The target is the UPF0225 protein YchJ from Nitrosophilus labii: MAPDALTLMKSRYCAYATGKVHYIIKTTHPDNSDYTEDTKRWKEDIALFCKNTDFLKLTVLQFIDGKEEAYVTFSAILSSGELKEKSRFLKKDGKWLYVDGEFN

The starting binder is a nanobody: QVQLVESGGGLVQAGGTLKLSCAASGSLSLMFEMAWYRQAPGKQRELVASINFVSRTNYADSVKGRFTISKDNAENTLYLRMNSLKPEDTAVYYCKAELFLLLGTADYWGQGTQVTVSS

We number each chain sequentially, without an antibody scheme. The site spans the target's helices, including Tyr13, Tyr16 and Phe49, strands carrying Phe74, Leu83 and Phe103, and loops bearing Asp34 and Ser80. Every structure and outcome here is a computed prediction, and real binding may differ. Each step alters the best design so far, the parent.

## Step 1: All three loops

We begin with L30I, F53L, G104F and T105I. Leu30 rests on the target's Ser80, Gly81 and Phe103, and Phe53 on its Leu48 and Asn52. Gly104 and Thr105 hydrogen-bond to its Tyr16 and Asp34, respectively.

Predicted affinity is essentially unchanged, and the parent stays. Leu53 keeps the same partners and Phe104 finds the target's Asp34, Tyr98 and Asp100, but Ile30 only grazes Ser80 and Ile105 lacks threonine's hydroxyl. Gains and losses may cancel.

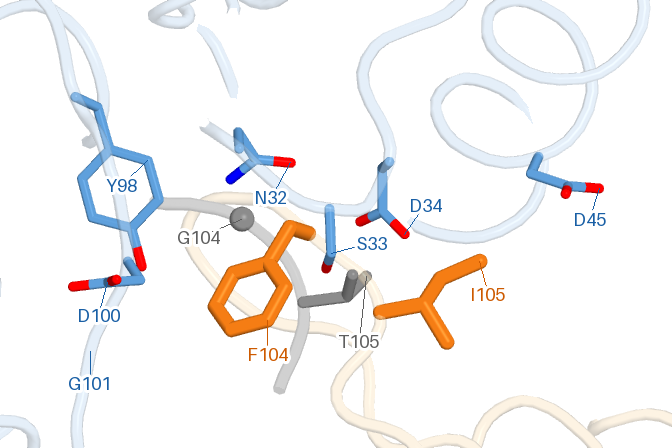
G104F and T105I near the target's Asp34, Tyr98 and Asp100, with old side chains gray, new ones orange and target residues blue. The close-ups each come from a single predicted structure, whose polar contacts are dashed; the discussion ignores those that don't recur across predictions.

## Step 2: Two phenylalanines and a glycine

Next come F53V, F100W and G104T. Positions 53 and 104 start as before, while Phe100, in CDR3, lies against the target's Tyr16, Asp45, Ile46 and Phe49.

Predicted affinity is lower. No reliable pose emerges, so we can only guess that tryptophan crowds these helical residues.

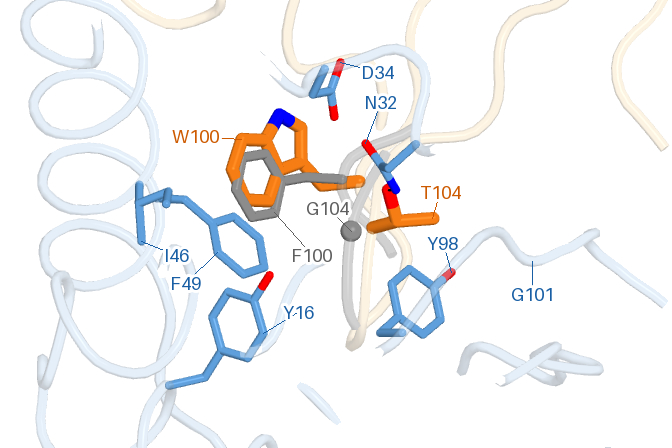
F100W and G104T with the target's Tyr16, Ile46 and Phe49.

## Step 3: Neighboring leucines

Now we try N52Y, L101I, L102W and Y108N. The binder's Asn52 brushes the target's Leu48. Leu101 meets the target's Glu85 and Gly101, Leu102 its Tyr13, Phe55 and Phe74, and Tyr108 the backbone of its Phe103.

The variant has lower predicted affinity and an uncertain pose. Tryptophan may be too bulky for that aromatic pocket.

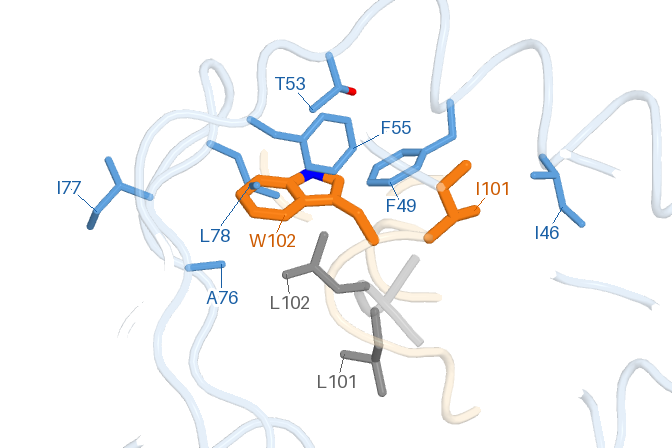
L102W and L101I, laid onto the earlier pose, near the target's Phe49, Phe55 and Leu78.

## Step 4: The CDR3 tip

Consider L30H, F100Y, L102A and L103F. Besides the three positions we have met, this alters Leu103, nestled among the target's Met9, Arg12, Phe74, Phe89 and Tyr98.

Predicted affinity stays about level, so we keep the parent. With no dependable pose, contacts cannot explain why.

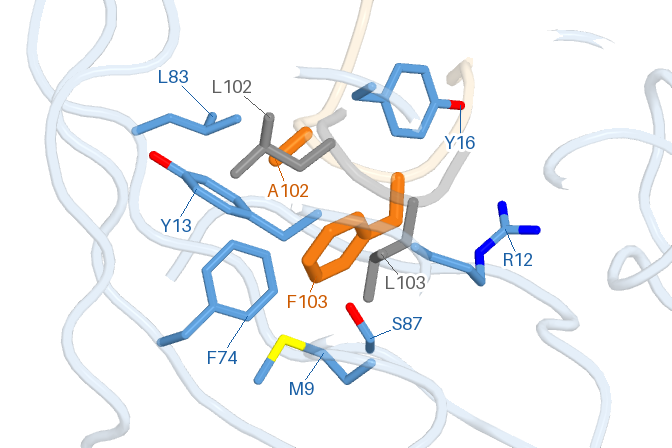
L103F and L102A with the target's Met9, Arg12, Tyr13 and Phe74.

## Step 5: Charge and backbone

The substitutions are S29N, E98R and L102P. Ser29 hydrogen-bonds to the target's Ser80 backbone, and Glu98 sits near its similarly negative Asp34. Leu102, in the aromatic pocket, also makes backbone hydrogen bonds to the target's Tyr16 and Glu85.

Predicted affinity is much higher, and this becomes the parent. Asn29 keeps the Ser80 bond, and Arg98 forms a salt bridge with Asp34. Pro102 loses leucine's backbone bonds but contacts the target's Tyr13, Phe74, Ala76, Leu78 and Leu83. Replacing repulsion with attraction probably helps, and proline may stiffen the loop, though we cannot divide the credit.

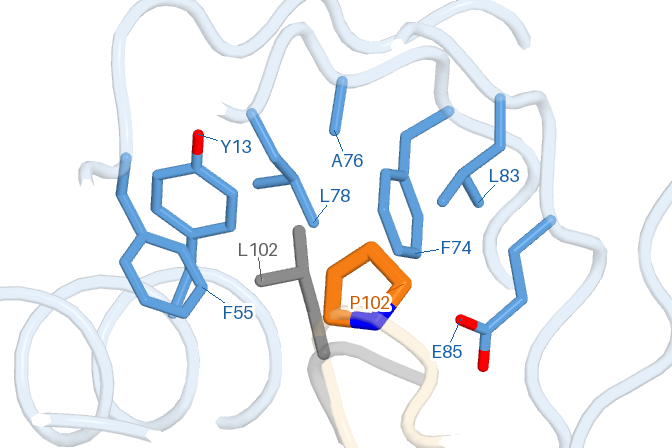
L102P among the target's Tyr13, Phe74, Ala76, Leu78 and Leu83.

## Step 6: Along CDR3

We apply F100L, P102A, L103P and G104N. The first three positions fill the hydrophobic surface from the target's Phe49 to its Met9, while Gly104 now just skims its Tyr16 and Tyr98.

The result is much lower predicted affinity, without a trustworthy pose. Smaller side chains may leave gaps, and proline at 103 cannot donate a backbone hydrogen bond.

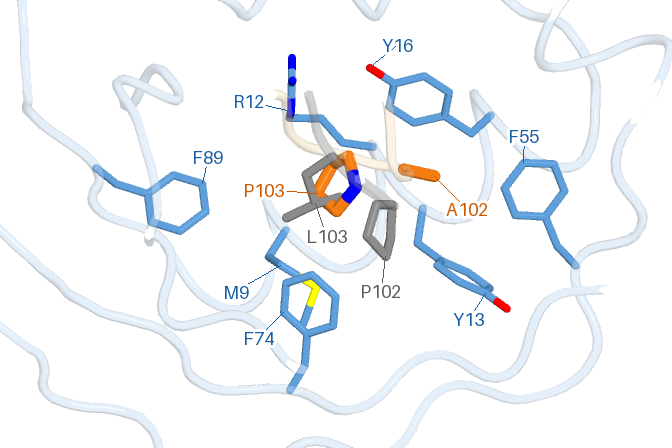
L103P and P102A beside the target's Met9, Arg12, Tyr13 and Phe74.

## Step 7: Aliphatic side chains

Here we have E33L, F100I and L101I. Glu33 pairs with the target's Arg41, Phe100 covers the helical patch, and Leu101 touches the target's Glu85 and Phe103.

Predicted affinity is far lower, and the placement is unresolved. Losing both a salt bridge and an aromatic ring is a plausible cause.

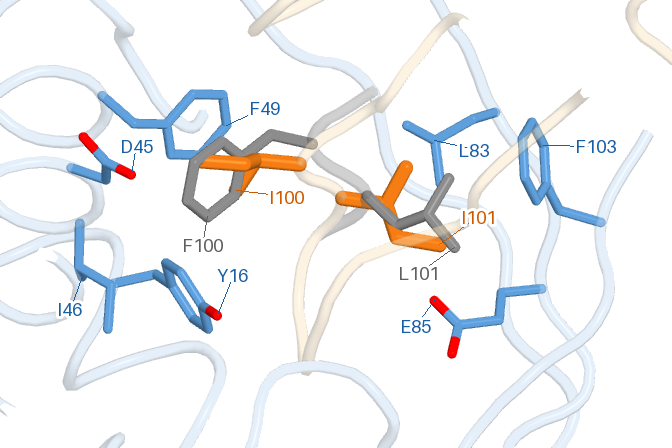
L101I and F100I with the target's Tyr16, Phe49, Glu85 and Phe103.

## Step 8: The edges

Take F53I, T105S and D107H. Phe53 leans on the target's Leu48 and Asn52, Thr105 bonds to its Asp34, and Asp107 grazes its Ser33.

Predicted affinity hardly moves, and the parent remains. Ile53 and Ser105 keep their partners, and His107 hydrogen-bonds to Ser33 and Asp34. These exposed bonds may add little, since water competes for them.

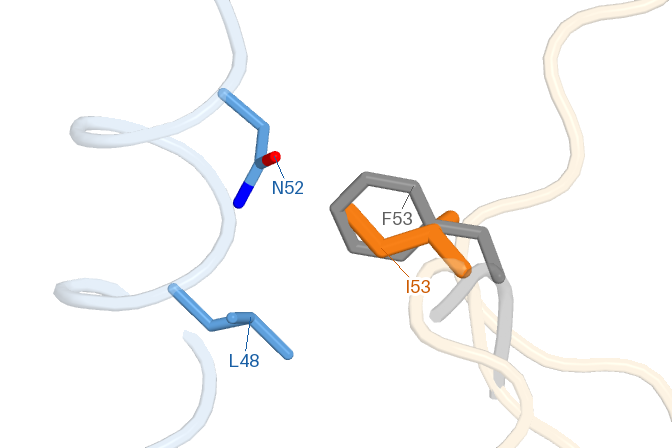
F53I against the target's Leu48 and Asn52.

## Step 9: Around the target's Phe103

The set is S27T, L30D, L101N and Y108R. Leu30, Leu101 and Tyr108 all press on that ring, which Ser27 barely reaches.

This gives much lower predicted affinity and no settled pose. Surrounding a hydrophobic ring with polar groups may be costly.

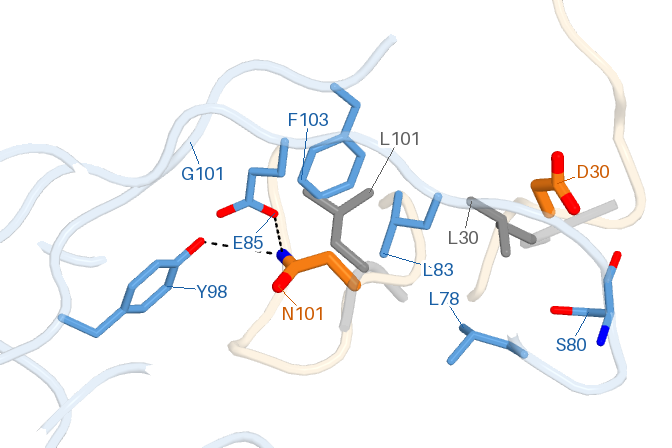
L101N and L30D near the target's Leu83, Glu85 and Phe103.

## Step 10: CDR2

We combine S27T, N52H and F53D. Ser27 and the binder's Asn52 make only glancing contacts, whereas Phe53 lies on the target's Leu48 and Asn52.

Predicted affinity comes out far lower. The pose is uncertain, but aspartate seems a poor partner for Leu48.

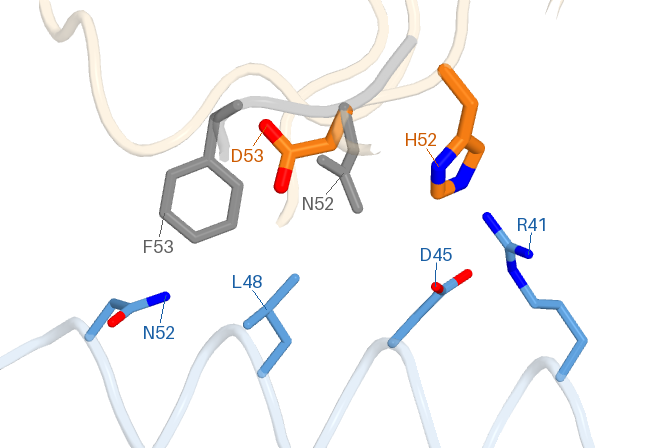
F53D and N52H with the target's Asp45, Leu48 and Asn52.

## Step 11: Positions 29, 53, 55 and 102

Now come N29S, F53N, S55G and P102L. Asn29 bonds to the target's Ser80, Phe53 covers its Leu48, Ser55 has no steady partner, and Pro102 occupies the aromatic pocket.

We get much lower predicted affinity and no convincing pose. Undoing two substitutions from step 5 may contribute, as may another polar residue at 53.

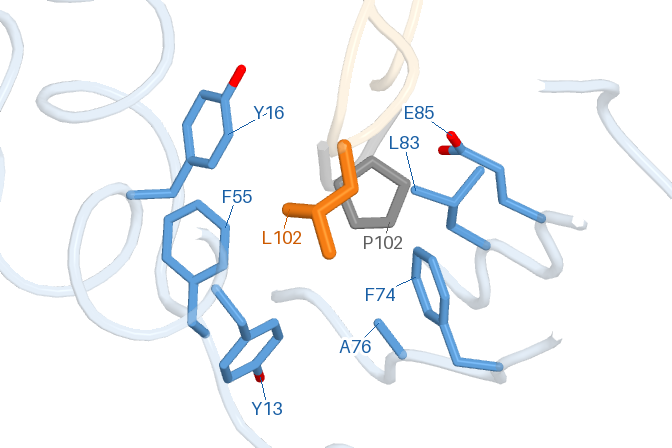
P102L among the target's Tyr13, Phe55, Phe74 and Leu83.

## Step 12: Aromatic exchanges

We test F32Y, F100W, G104S and Y108F. Phe32 sits on the target's Asp45, Leu48 and Phe49, sharing that helix with Phe100. Gly104 makes little contact, and Tyr108 meets the target's Phe103.

Predicted affinity is much lower, with no clear pose. As in step 2, tryptophan at 100 and a side chain at 104 arrive together, so either could be responsible.

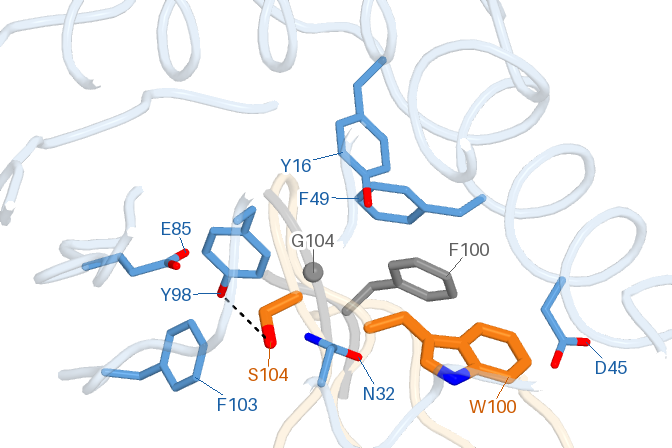
F100W and G104S near the target's Tyr16, Phe49 and Tyr98.

## Step 13: CDR1 and beyond

Our substitutions are N29R, L30S, S50L and L101H. Asn29 holds the target's Ser80, Leu30 touches its Leu83 and Phe103, Ser50 brushes its Arg41, and Leu101 meets its Glu85 and Phe103.

Far lower predicted affinity follows. Arg29 and Ser30 find no stable partners, Leu50 adds little, and His101 contacts Leu83 and Phe103. CDR1 letting go is a likely reason.

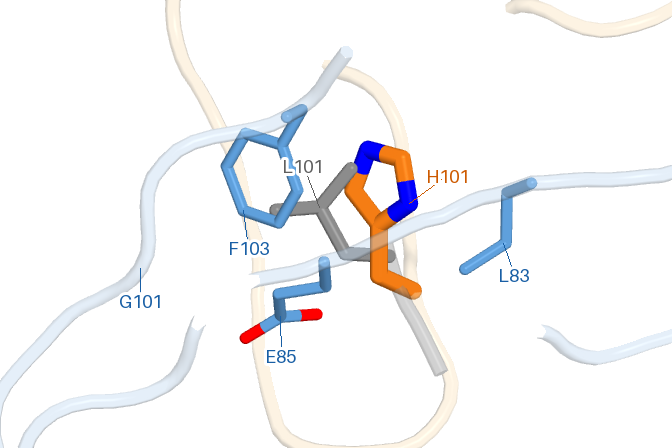
L101H with the target's Leu83, Glu85 and Phe103.

## Step 14: Facing the strands

We turn to L30R, L99W, L101T and A106L. All three leucines contact the target's Phe103, with Leu30 also on its Leu83 and Leu101 on its Glu85. Ala106 scarcely reaches Phe103.

Predicted affinity is much higher, giving us a new parent. Arg30 hydrogen-bonds to the backbone of the target's Asn52 and Ser80, and Thr101 to its Glu85. Trp99 stays on Phe103, while Leu106 spreads across the target's Glu85, Gly101, Glu102 and Phe103. Better coverage and well-placed polar groups probably work together.

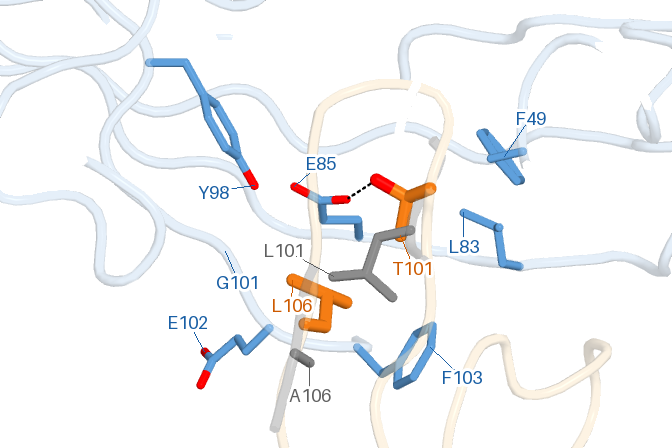
L101T and A106L with the target's Leu83, Glu85, Glu102 and Phe103.

## Step 15: Arginine and the pocket

Next are R30F, N52F, P102M and L103T. Arg30 bonds to the target's backbone, the binder's Asn52 grazes the target's Leu48, and Pro102 and Leu103 both contact the target's Phe74.

The variant's predicted affinity is far lower, and its pose is unreliable. Phenylalanine cannot make arginine's side-chain bonds, and threonine may underfill leucine's hydrophobic site.

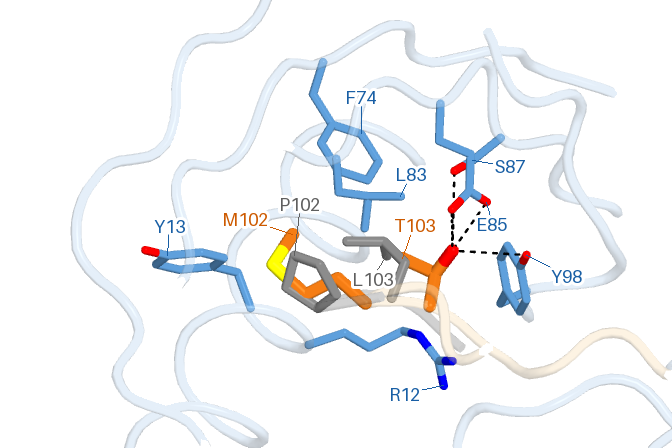
P102M and L103T near the target's Arg12, Tyr13 and Phe74.

## Step 16: Positions 29, 30 and 99

We make N29S, R30L and W99R. Asn29 now bonds to the target's Ser80 and Gly81, Arg30 to its Asn52 and Ser80, and Trp99 rests on its Phe103.

Predicted affinity is lower. Ser29 has no steady contact, Leu30 only skims Ser80, and Arg99 moves to the target's Leu83. Losing CDR1's hydrogen bonds and the aromatic pairing could explain it.

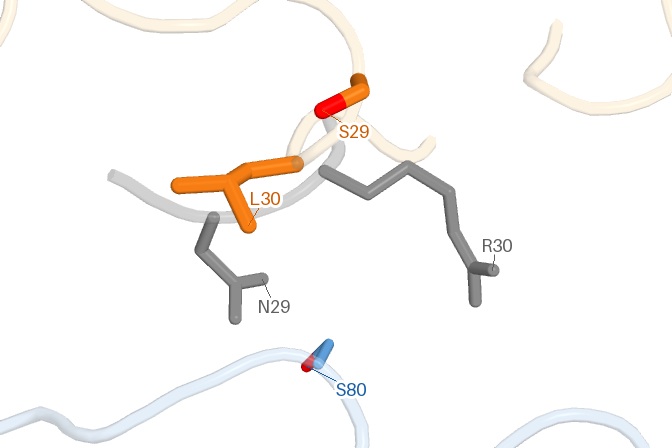
N29S and R30L, with the old binder laid onto the new pose, beside the target's Ser80.

## What this target wants

The best design comes from step 14, with predicted affinity much higher than at the start and a confidently modelled interface. It carries S29N, L30R, E98R, L99W, L101T, L102P and A106L: QVQLVESGGGLVQAGGTLKLSCAASGSLNRMFEMAWYRQAPGKQRELVASINFVSRTNYADSVKGRFTISKDNAENTLYLRMNSLKPEDTAVYYCKARWFTPLGTLDYWGQGTQVTVSS

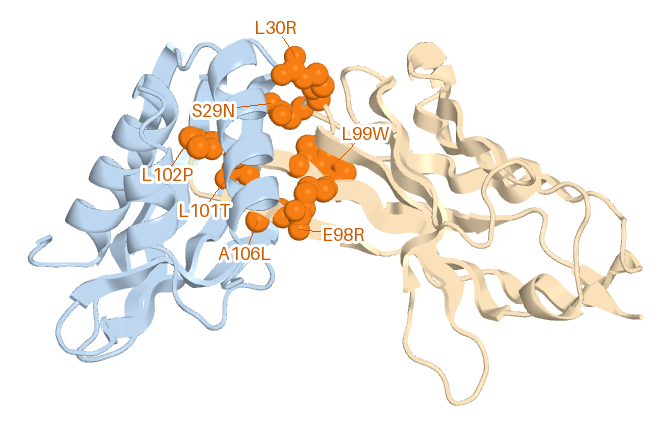
The final complex, with the target pale blue, the binder pale orange and side chains differing from the start as orange spheres.

The predictions favor a hydrophobic center: the binder's Phe32 and Phe100 on the target's Phe49, Pro102 and Leu103 around its Phe74, and Trp99, Leu106 and Tyr108 on its Phe103. Position 53 appears to accept phenylalanine, leucine or isoleucine.

Around this center, they favor matched polar partners: Arg98 for the target's Asp34, Glu33 for its Arg41, Thr101 for its Glu85, and Asn29 and Arg30 for its Ser80 loop.

They argue against an acid at 98, polar residues at 53, tryptophan or aliphatic residues at 100, and loosening CDR1. Since substitutions always came in groups, each preference remains an inference.